# Editing a nanobody against an Immunity protein 35 domain

The starting design was a 116-residue nanobody set against an Immunity protein 35 domain-containing protein from Pedobacter. Nothing was measured: every structure and outcome here was computed.

Target sequence: MRQLDLVTEELEAYLNEKYKYVDDSLVVLSDDTIDRGQYWLFFYINRKYLETNDLSDIIVGNAPIIINKLTGEKHTTGTVYSIEYYMNEYEKKLMR

Starting nanobody: QVQLVESGGGLVQPRGSLRLSCAASGFIDNIFIMSWYRQAPGKEREMVSTIFINSGRTNYSDSVKGRFTISRDNAKNTVYLHMNSLKPEDTAVYYCNALTYASVPWGQGTQVTVSS

The predicted pose of the binder on its target:
Amino acid sequence: MRQLDLVTEELEAYLNEKYKYVDDSLVVLSDDTIDRGQYWLFFYINRKYLETNDLSDIIVGNAPIIINKLTGEKHTTGTVYSIEYYMNEYEKKLMR
Amino acid sequence: QVQLVESGGGLVQPRGSLRLSCAASGFIDNIFIMSWYRQAPGKEREMVSTIFINSGRTNYSDSVKGRFTISRDNAKNTVYLHMNSLKPEDTAVYYCNALTYASVPWGQGTQVTVSS
């Protein structure tokens, strides 16, 4: 069983490997993490917005990330449908 | 997508109170932060308060701490701004805003005027 604090740190590092903005970074909103039993759903946003509260600093496209508790596999949700849709589709895969 | 409808603005005396409402509809499950911003004439738009939808955590600008409270009614998908001890400096158009991971929708704004 993976530990939430370690998975959160690893996810943040993973997200920031791809995020190449000067003077900014991505932050996992750890207090908002949803535990669904077999997986976690993580929300994240950019640090600059959290610090400035300035609308010009807000990002989009930051779809929540599912992480399987046993395997550690990451699954990016999406922006087209509701988050409930993405969670339900993922849970169907877990039942197979 | 997400639509936001604001209400509750008006004219109020100094030290008075007012409650603003922001009702959300559409893909509301995609909202992870809701906020109030305000813009006074000749000034830049500034954050007033934010609420993180899942945790319920809140933040306030220094200018409103102790006087304003943001709250949420999940059953009605509505966020409130309870404004107490109002000052002339609080006069502004107040905007509700929602953060989704696809867009940043806004309400049309509601005028709050604190007269002397």
């Amino acid at each position: 069983m993976r530990q939430l604090d370690l998975v959160t740190e690893e996810l943040e590092a993973y997200l920031n490997e791809k995020y190449k903005y000067v003077d900014d970074s991505l932050v996992v909103l750890s207090d908002d993490t949803i535990d669904r039993g077999q997986y976690w759903l993580f929300f994240y946003i950019n640090r600059k917005y959290l610090e400035t509260n300035d609308l010009s600093d807000i990002i989009v496209g930051n779809a929540p990330i599912i992480i399987n508790k046993l395997t550690g596999e990451k699954h990016t949700t999406g922006t087209v449908y509701s988050i409930e849709y993405y969670m339900n589709e993922y849970e169907k895969k877990l039942m197979r | 997508q997400v639509q936001l409808v604001e209400s509750g603005g008006g004219l109020v005396q100094p030290r008075g109170s007012l409650r603003l409402s922001c009702a959300a509809s559409g893909f509301i499950d995609n909202i992870f932060i809701m906020s109030w911003y305000r813009q006074a004439p000749g000034k830049e738009r500034e954050m007033v308060s934010t609420i993180f939808i899942n945790s319920g955590r809140t933040n306030y600008s220094d200018s409103v701490k102790g006087r304003f409270t943001i709250s949420r009614d999940n059953a009605k998908n509505t966020v409130y701004l309870h404004m107490n001890s109002l000052k002339p400096e609080d006069t502004a158009v107040y905007y509700c805003n929602a953060l989704t991971y696809a867009s940043v929708p806004w309400g049309q704004g509601t005028q709050v005027t604190v007269s002397s």

Residues are numbered sequentially along each chain, without an antibody numbering scheme. In CDR1, Phe32 rested on the target's Leu29, Phe43 and Ile45, while Asp29 lay near the like charge of target Glu84. CDR2 faced the target's acidic Asp31 and Asp32. CDR3 covered the target loop from Ile58 to Pro64, and framework residues Tyr37, Met47 and Trp106 met the target around Asn53 and Leu55. Each design was made from the incumbent, the best design so far, and compared with it.

## 1. Position 50

Serine in place of Thr50 appeared, in the prediction, to have no effect on binding. This CDR2 threonine had only grazed target Tyr49, and serine made no lasting contact, so the missing methyl group probably contributed little. The starting design remained the incumbent.

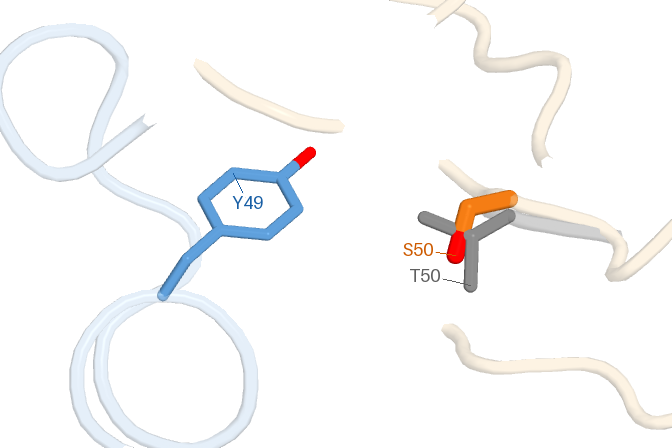
Serine (orange) in place of Thr50 (gray), with target Tyr49 (blue). Only one of the repeated predictions is pictured each time, with dashes for its possible hydrogen bonds; some don't hold up in repeat predictions, and the text doesn't count them.

## 2. Position 104

Computationally, the binder carrying glycine in place of Val104 bound less favorably than the incumbent. The CDR3 valine had packed against target Ile58, and without it the binder could not be placed with confidence. Glycine removes a hydrophobic side chain and loosens the backbone, either of which might explain the result. Valine stayed.

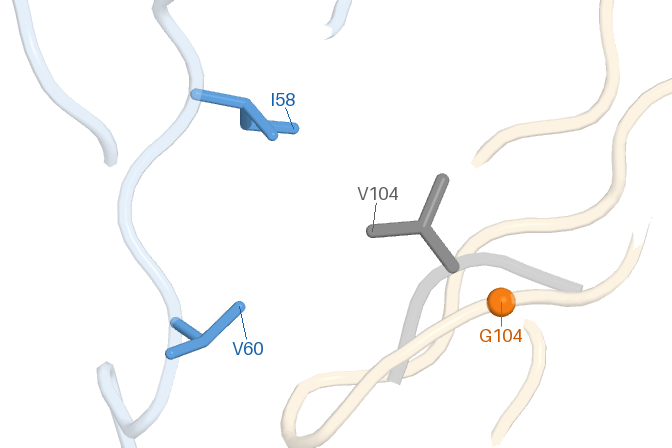
Glycine in place of Val104, with target Ile58 and Val60.

## 3. Positions 54 and 57

Leucine in place of Asn54, together with phenylalanine in place of Arg57, was predicted to reduce affinity. In CDR2, the asparagine had lain against target Asp32 and the arginine had formed a salt bridge with target Asp31. No reliable binding arrangement emerged for the new design. Hydrophobic side chains plausibly suited this acidic patch poorly, though neither edit could be blamed alone. Both were dropped.

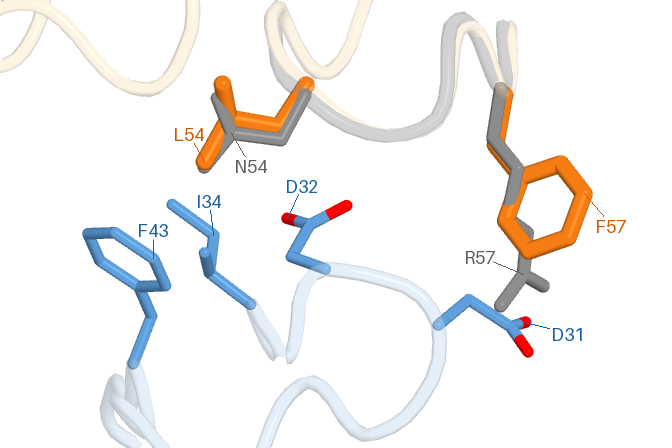
Leucine in place of Asn54 and phenylalanine in place of Arg57, with target Asp31, Asp32, Ile34 and Phe43.

## 4. Position 101

Phenylalanine in place of Tyr101 appeared to leave modelled binding unchanged. Both CDR3 residues made a backbone-to-backbone hydrogen bond with target Gly61 and packed on target Asn62, Pro64 and Thr79. The new ring left target Ala63 and reached Phe43 and Ile83, while the binder's Phe32 lost its contact with Phe43. The hydroxyl group seemed dispensable, but the incumbent stood.

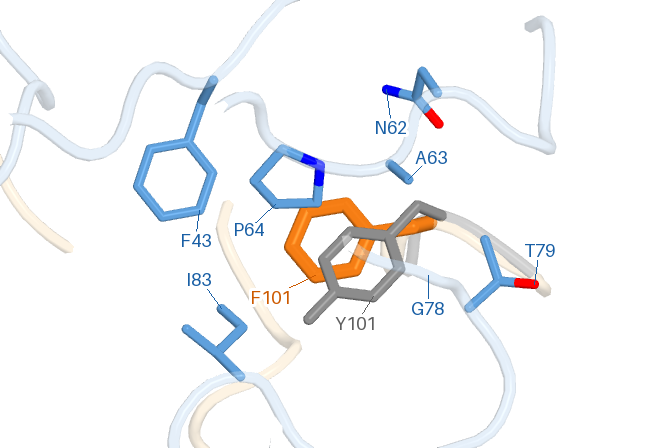
Phenylalanine in place of Tyr101, with target Phe43, Asn62, Pro64, Thr79 and Ile83.

## 5. Positions 50 and 103

With isoleucine in place of Thr50 and lysine in place of Ser103, the binder was computed to bind less favorably than the incumbent. The original residues had merely brushed target Tyr49 and Val60, respectively, yet the new complex was too uncertain to interpret. Added bulk or positive charge may have interfered, but the contacts could not say which. Neither edit was kept.

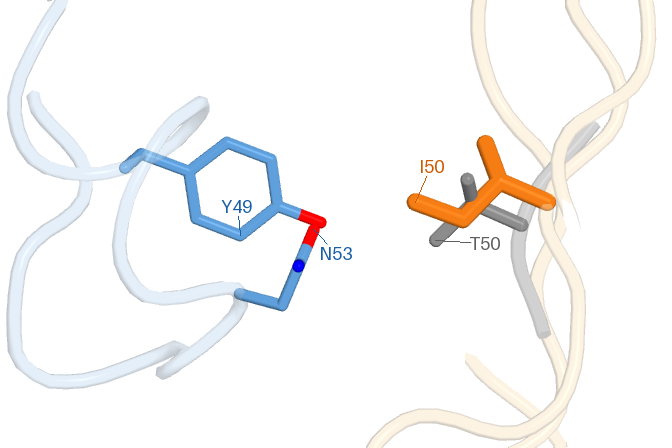
Isoleucine in place of Thr50, with target Tyr49 and Asn53.

## 6. Position 54

Arginine in place of Asn54 was predicted to enhance affinity. Asparagine had packed only on target Asp32, whereas arginine also reached target Ile34 and Phe43. The binder's Phe32 lost its contact with Phe43, and its Phe52 with Asp32. Arginine's long aliphatic stem and positive tip probably suited a site where hydrophobic residues border an acid. This design became the incumbent.

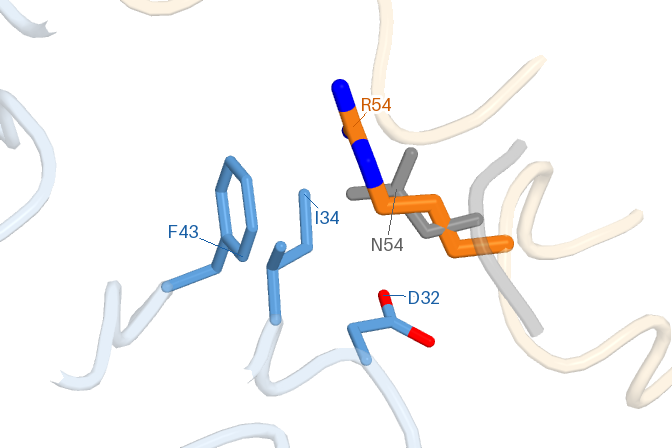
Arginine in place of Asn54, with target Asp32, Ile34 and Phe43.

## 7. Position 101

Alanine in place of Tyr101 appeared to improve predicted binding greatly. Alanine gave up the ring's contacts with target Phe43, Ala63 and Pro64, but kept the packing on Asn62 and the backbone hydrogen bond to Gly61. In CDR1, Asn30 gained packing on target Ile83, and Phe32 moved from target Ile45 back to Phe43. A large ring at 101 may have prevented the neighboring loop from settling. Alanine joined Arg54 in the new incumbent.

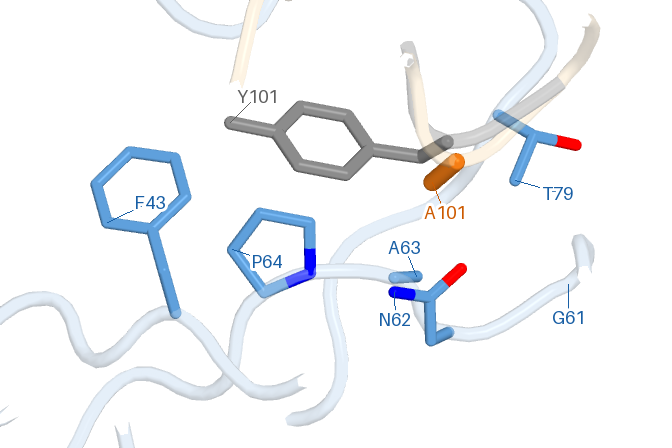
Alanine in place of Tyr101, with target Phe43, Gly61, Asn62, Ala63 and Pro64.

## 8. Position 35

Computationally, the binder carrying tyrosine in place of Ser35 bound far less favorably than the incumbent. Serine, at the end of CDR1, had scarcely reached target Tyr49, and the new ring packed against it. That added contact did not explain the loss, although the site may have been too tight for an aromatic side chain. Serine was retained.

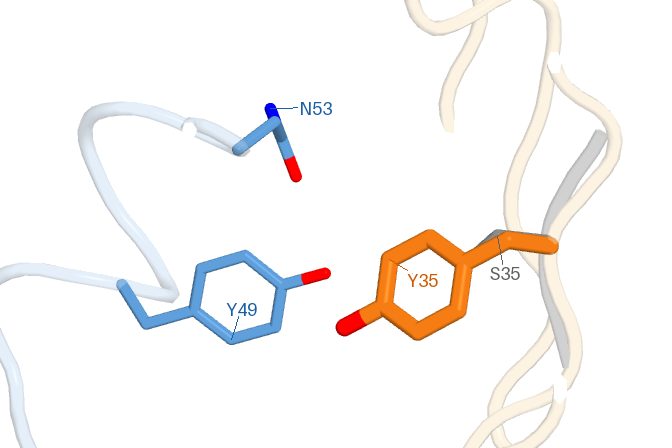
Tyrosine in place of Ser35, with target Tyr49 and Asn53.

## 9. Positions 32 and 103

Threonine in place of Phe32, combined with aspartate in place of Ser103, was predicted to raise affinity. The phenylalanine had packed on target Phe43 and Pro64, whereas threonine only skimmed target Leu29 and Asp32. Aspartate, like serine, hardly met target Val60.

Elsewhere, the binder's Asp29 gained packing on target Ser82 and Ile83 and a hydrogen bond to the Ile83 backbone, while its Asn30, Phe52 and Arg54 each gave up some packing. Removing the ring may have let CDR1 reseat, but neither edit was tested alone. Both passed into the new incumbent.

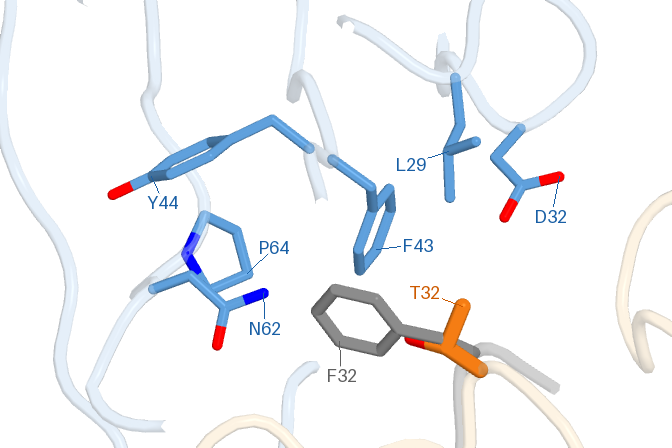
Threonine in place of Phe32, with target Leu29, Asp32, Phe43 and Pro64.

## 10. Position 30

Serine in place of Asn30 had no apparent effect on predicted binding. The CDR1 asparagine had hydrogen-bonded to the backbone of target Tyr81 and Ile83, which the shorter serine only lightly touched. The contacts did not explain why losing these bonds cost so little. The incumbent kept asparagine.

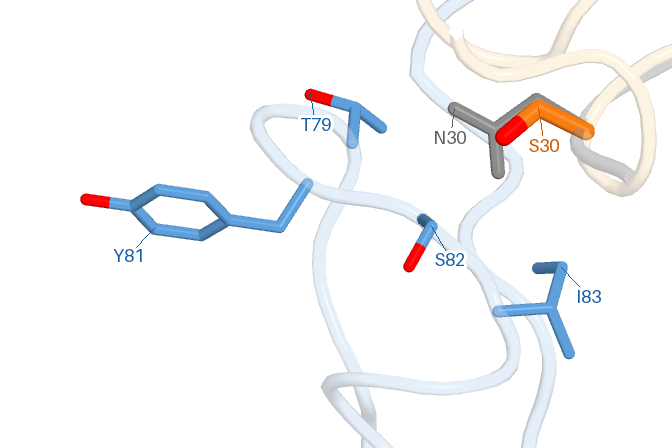
Serine in place of Asn30, with target Tyr81, Ser82 and Ile83.

## 11. Position 57

The binder carrying glycine in place of Arg57 was computed to bind comparably to the incumbent. By this stage the arginine no longer paired with target Asp31 and only grazed target Leu29. Glycine made no persistent contact, so there had presumably been little to lose. The edit was not adopted.

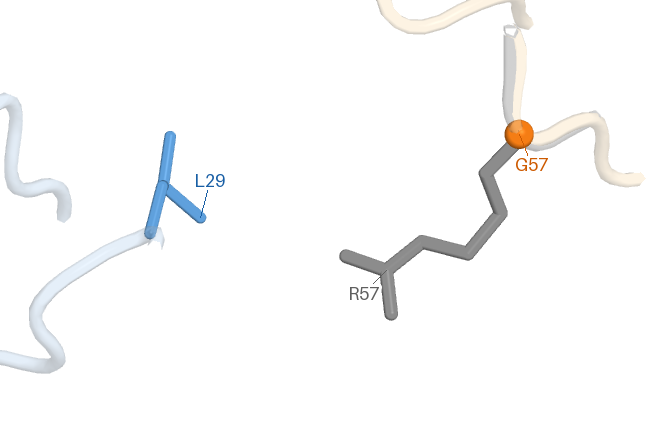
Glycine in place of Arg57, with target Leu29.

## 12. Position 27

Aspartate in place of Phe27 was predicted to reduce affinity. The CDR1 ring had packed on target Tyr81 and Ser82. Aspartate held neither, and the binder's Asp29 also lost its packing on Ser82. A short, charged side chain was probably a poor substitute for a broad nonpolar face against this loop. Phenylalanine stayed.

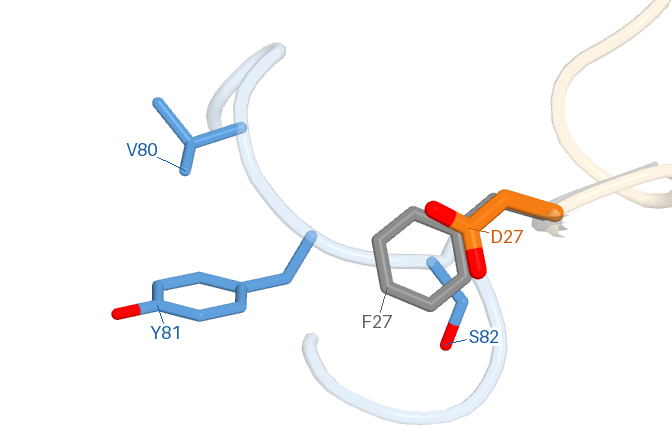
Aspartate in place of Phe27, with target Val80, Tyr81 and Ser82.

## 13. Positions 29 and 101

Valine in place of Asp29, with tyrosine in place of Ala101, appeared to impair modelled binding severely. Valine packed on target Ile83 and Glu84 but lacked the aspartate's hydrogen bonds to their backbone, and the binder's Asn30 lost its bond to target Tyr81. Tyrosine kept the bond to target Gly61 and again covered Ala63 and Pro64. The result agreed with the earlier preference for alanine, though valine may have shared the cost. Both edits were discarded.

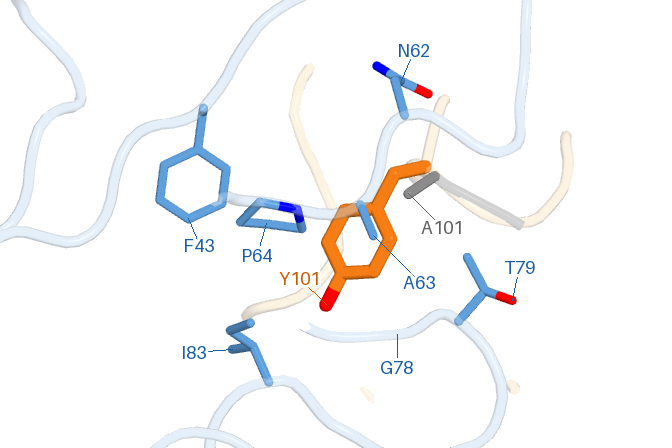
Tyrosine in place of Ala101, with target Asn62, Ala63, Pro64 and Thr79.

## 14. Positions 54 and 101

Computationally, the binder carrying glycine in place of Arg54 and tyrosine in place of Ala101 bound less favorably than the incumbent. Arginine had by now formed a salt bridge with target Asp32 and still packed on Phe43, while glycine offered only a backbone hydrogen bond to Asp32. Tyrosine reached across to bond with the backbone of target Tyr81 and Ile83, and the binder's Phe27 and Asp29 lost contacts along that stretch. The ring may have competed with CDR1, but its effect could not be separated from the loss of arginine. The incumbent stood.

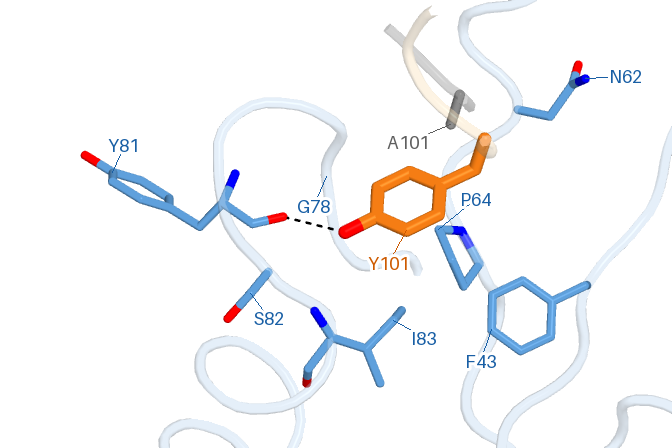
Tyrosine in place of Ala101, with target Phe43, Asn62, Pro64, Tyr81 and Ile83.

## 15. Position 100

Leucine in place of Thr100 was predicted to preserve affinity. Both CDR3 side chains made only glancing contact with target Val60. The binder's Asp29 lost its hydrogen bonds to the target backbone, while its Gln1 gained bonds to the backbone of target Thr79 and Val80, perhaps in compensation. Threonine was retained.

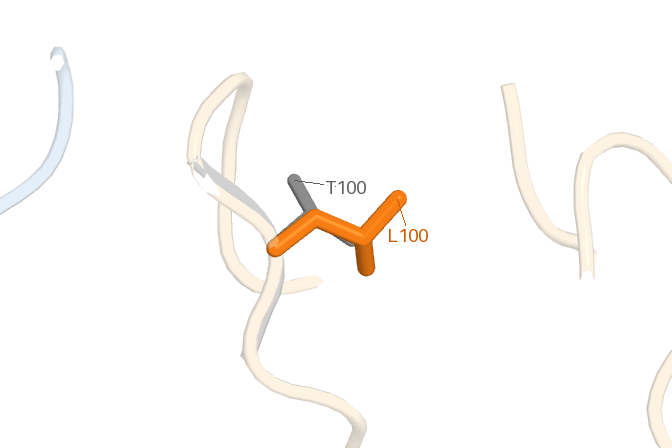
Leucine in place of Thr100, with no target residue near enough to be drawn.

## 16. Position 55

Aspartate in place of Ser55 appeared to impair predicted binding sharply. The CDR2 serine had sat lightly beside target Asp31 and Asp32, and the edit brought a negative charge close to both. Repulsion was the likely cause, and the binder's Asp29 also lost its hold on target Ile83 and Glu84. Serine stayed.

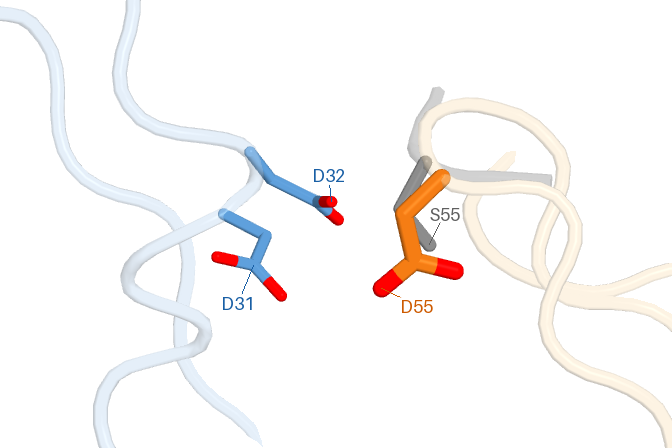
Aspartate in place of Ser55, with target Asp31 and Asp32.

## The final design

Design 9 was the best overall, with a confidently modelled interface and a predicted affinity far above that of the start. It carried threonine in place of Phe32, arginine in place of Asn54, alanine in place of Tyr101 and aspartate in place of Ser103.

Final nanobody: QVQLVESGGGLVQPRGSLRLSCAASGFIDNITIMSWYRQAPGKEREMVSTIFIRSGRTNYSDSVKGRFTISRDNAKNTVYLHMNSLKPEDTAVYYCNALTAADVPWGQGTQVTVSS

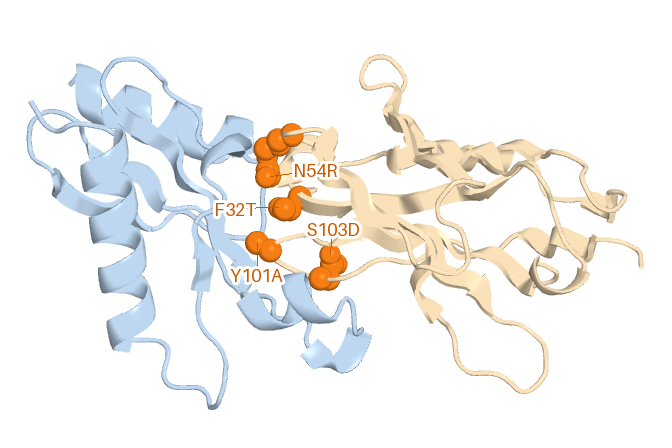
The whole final complex, with the target in pale blue, the binder in pale orange and the side chains that differ from the start as orange spheres.

## What this target wants from a binder

At the target's acidic Asp31 and Asp32, the predictions favored arginine at binder position 54, able to pair with Asp32 and pack on Phe43. Along target Gly61 and Asn62, they favored a small residue at 101 that kept the backbone hydrogen bond. Thr32 and Asp103 were favored only as a pair.

Nonpolar packing was favored at 27, with an aromatic ring against target Tyr81 and Ser82, and at 104, with valine against target Ile58. The binder's Asp29 and Asn30 bonded to the target backbone between Tyr81 and Glu84, though either could lose those bonds at little predicted cost. Its Tyr37, Met47, Phe52, Leu99, Ala102 and Trp106 completed the interface but were never varied.

The predictions argued against negative charge at binder positions 27 and 55, glycine at 104, and large rings at 35 and 101. More contact was not enough in itself, since both of those rings touched more of the target than the small residues the predictions preferred.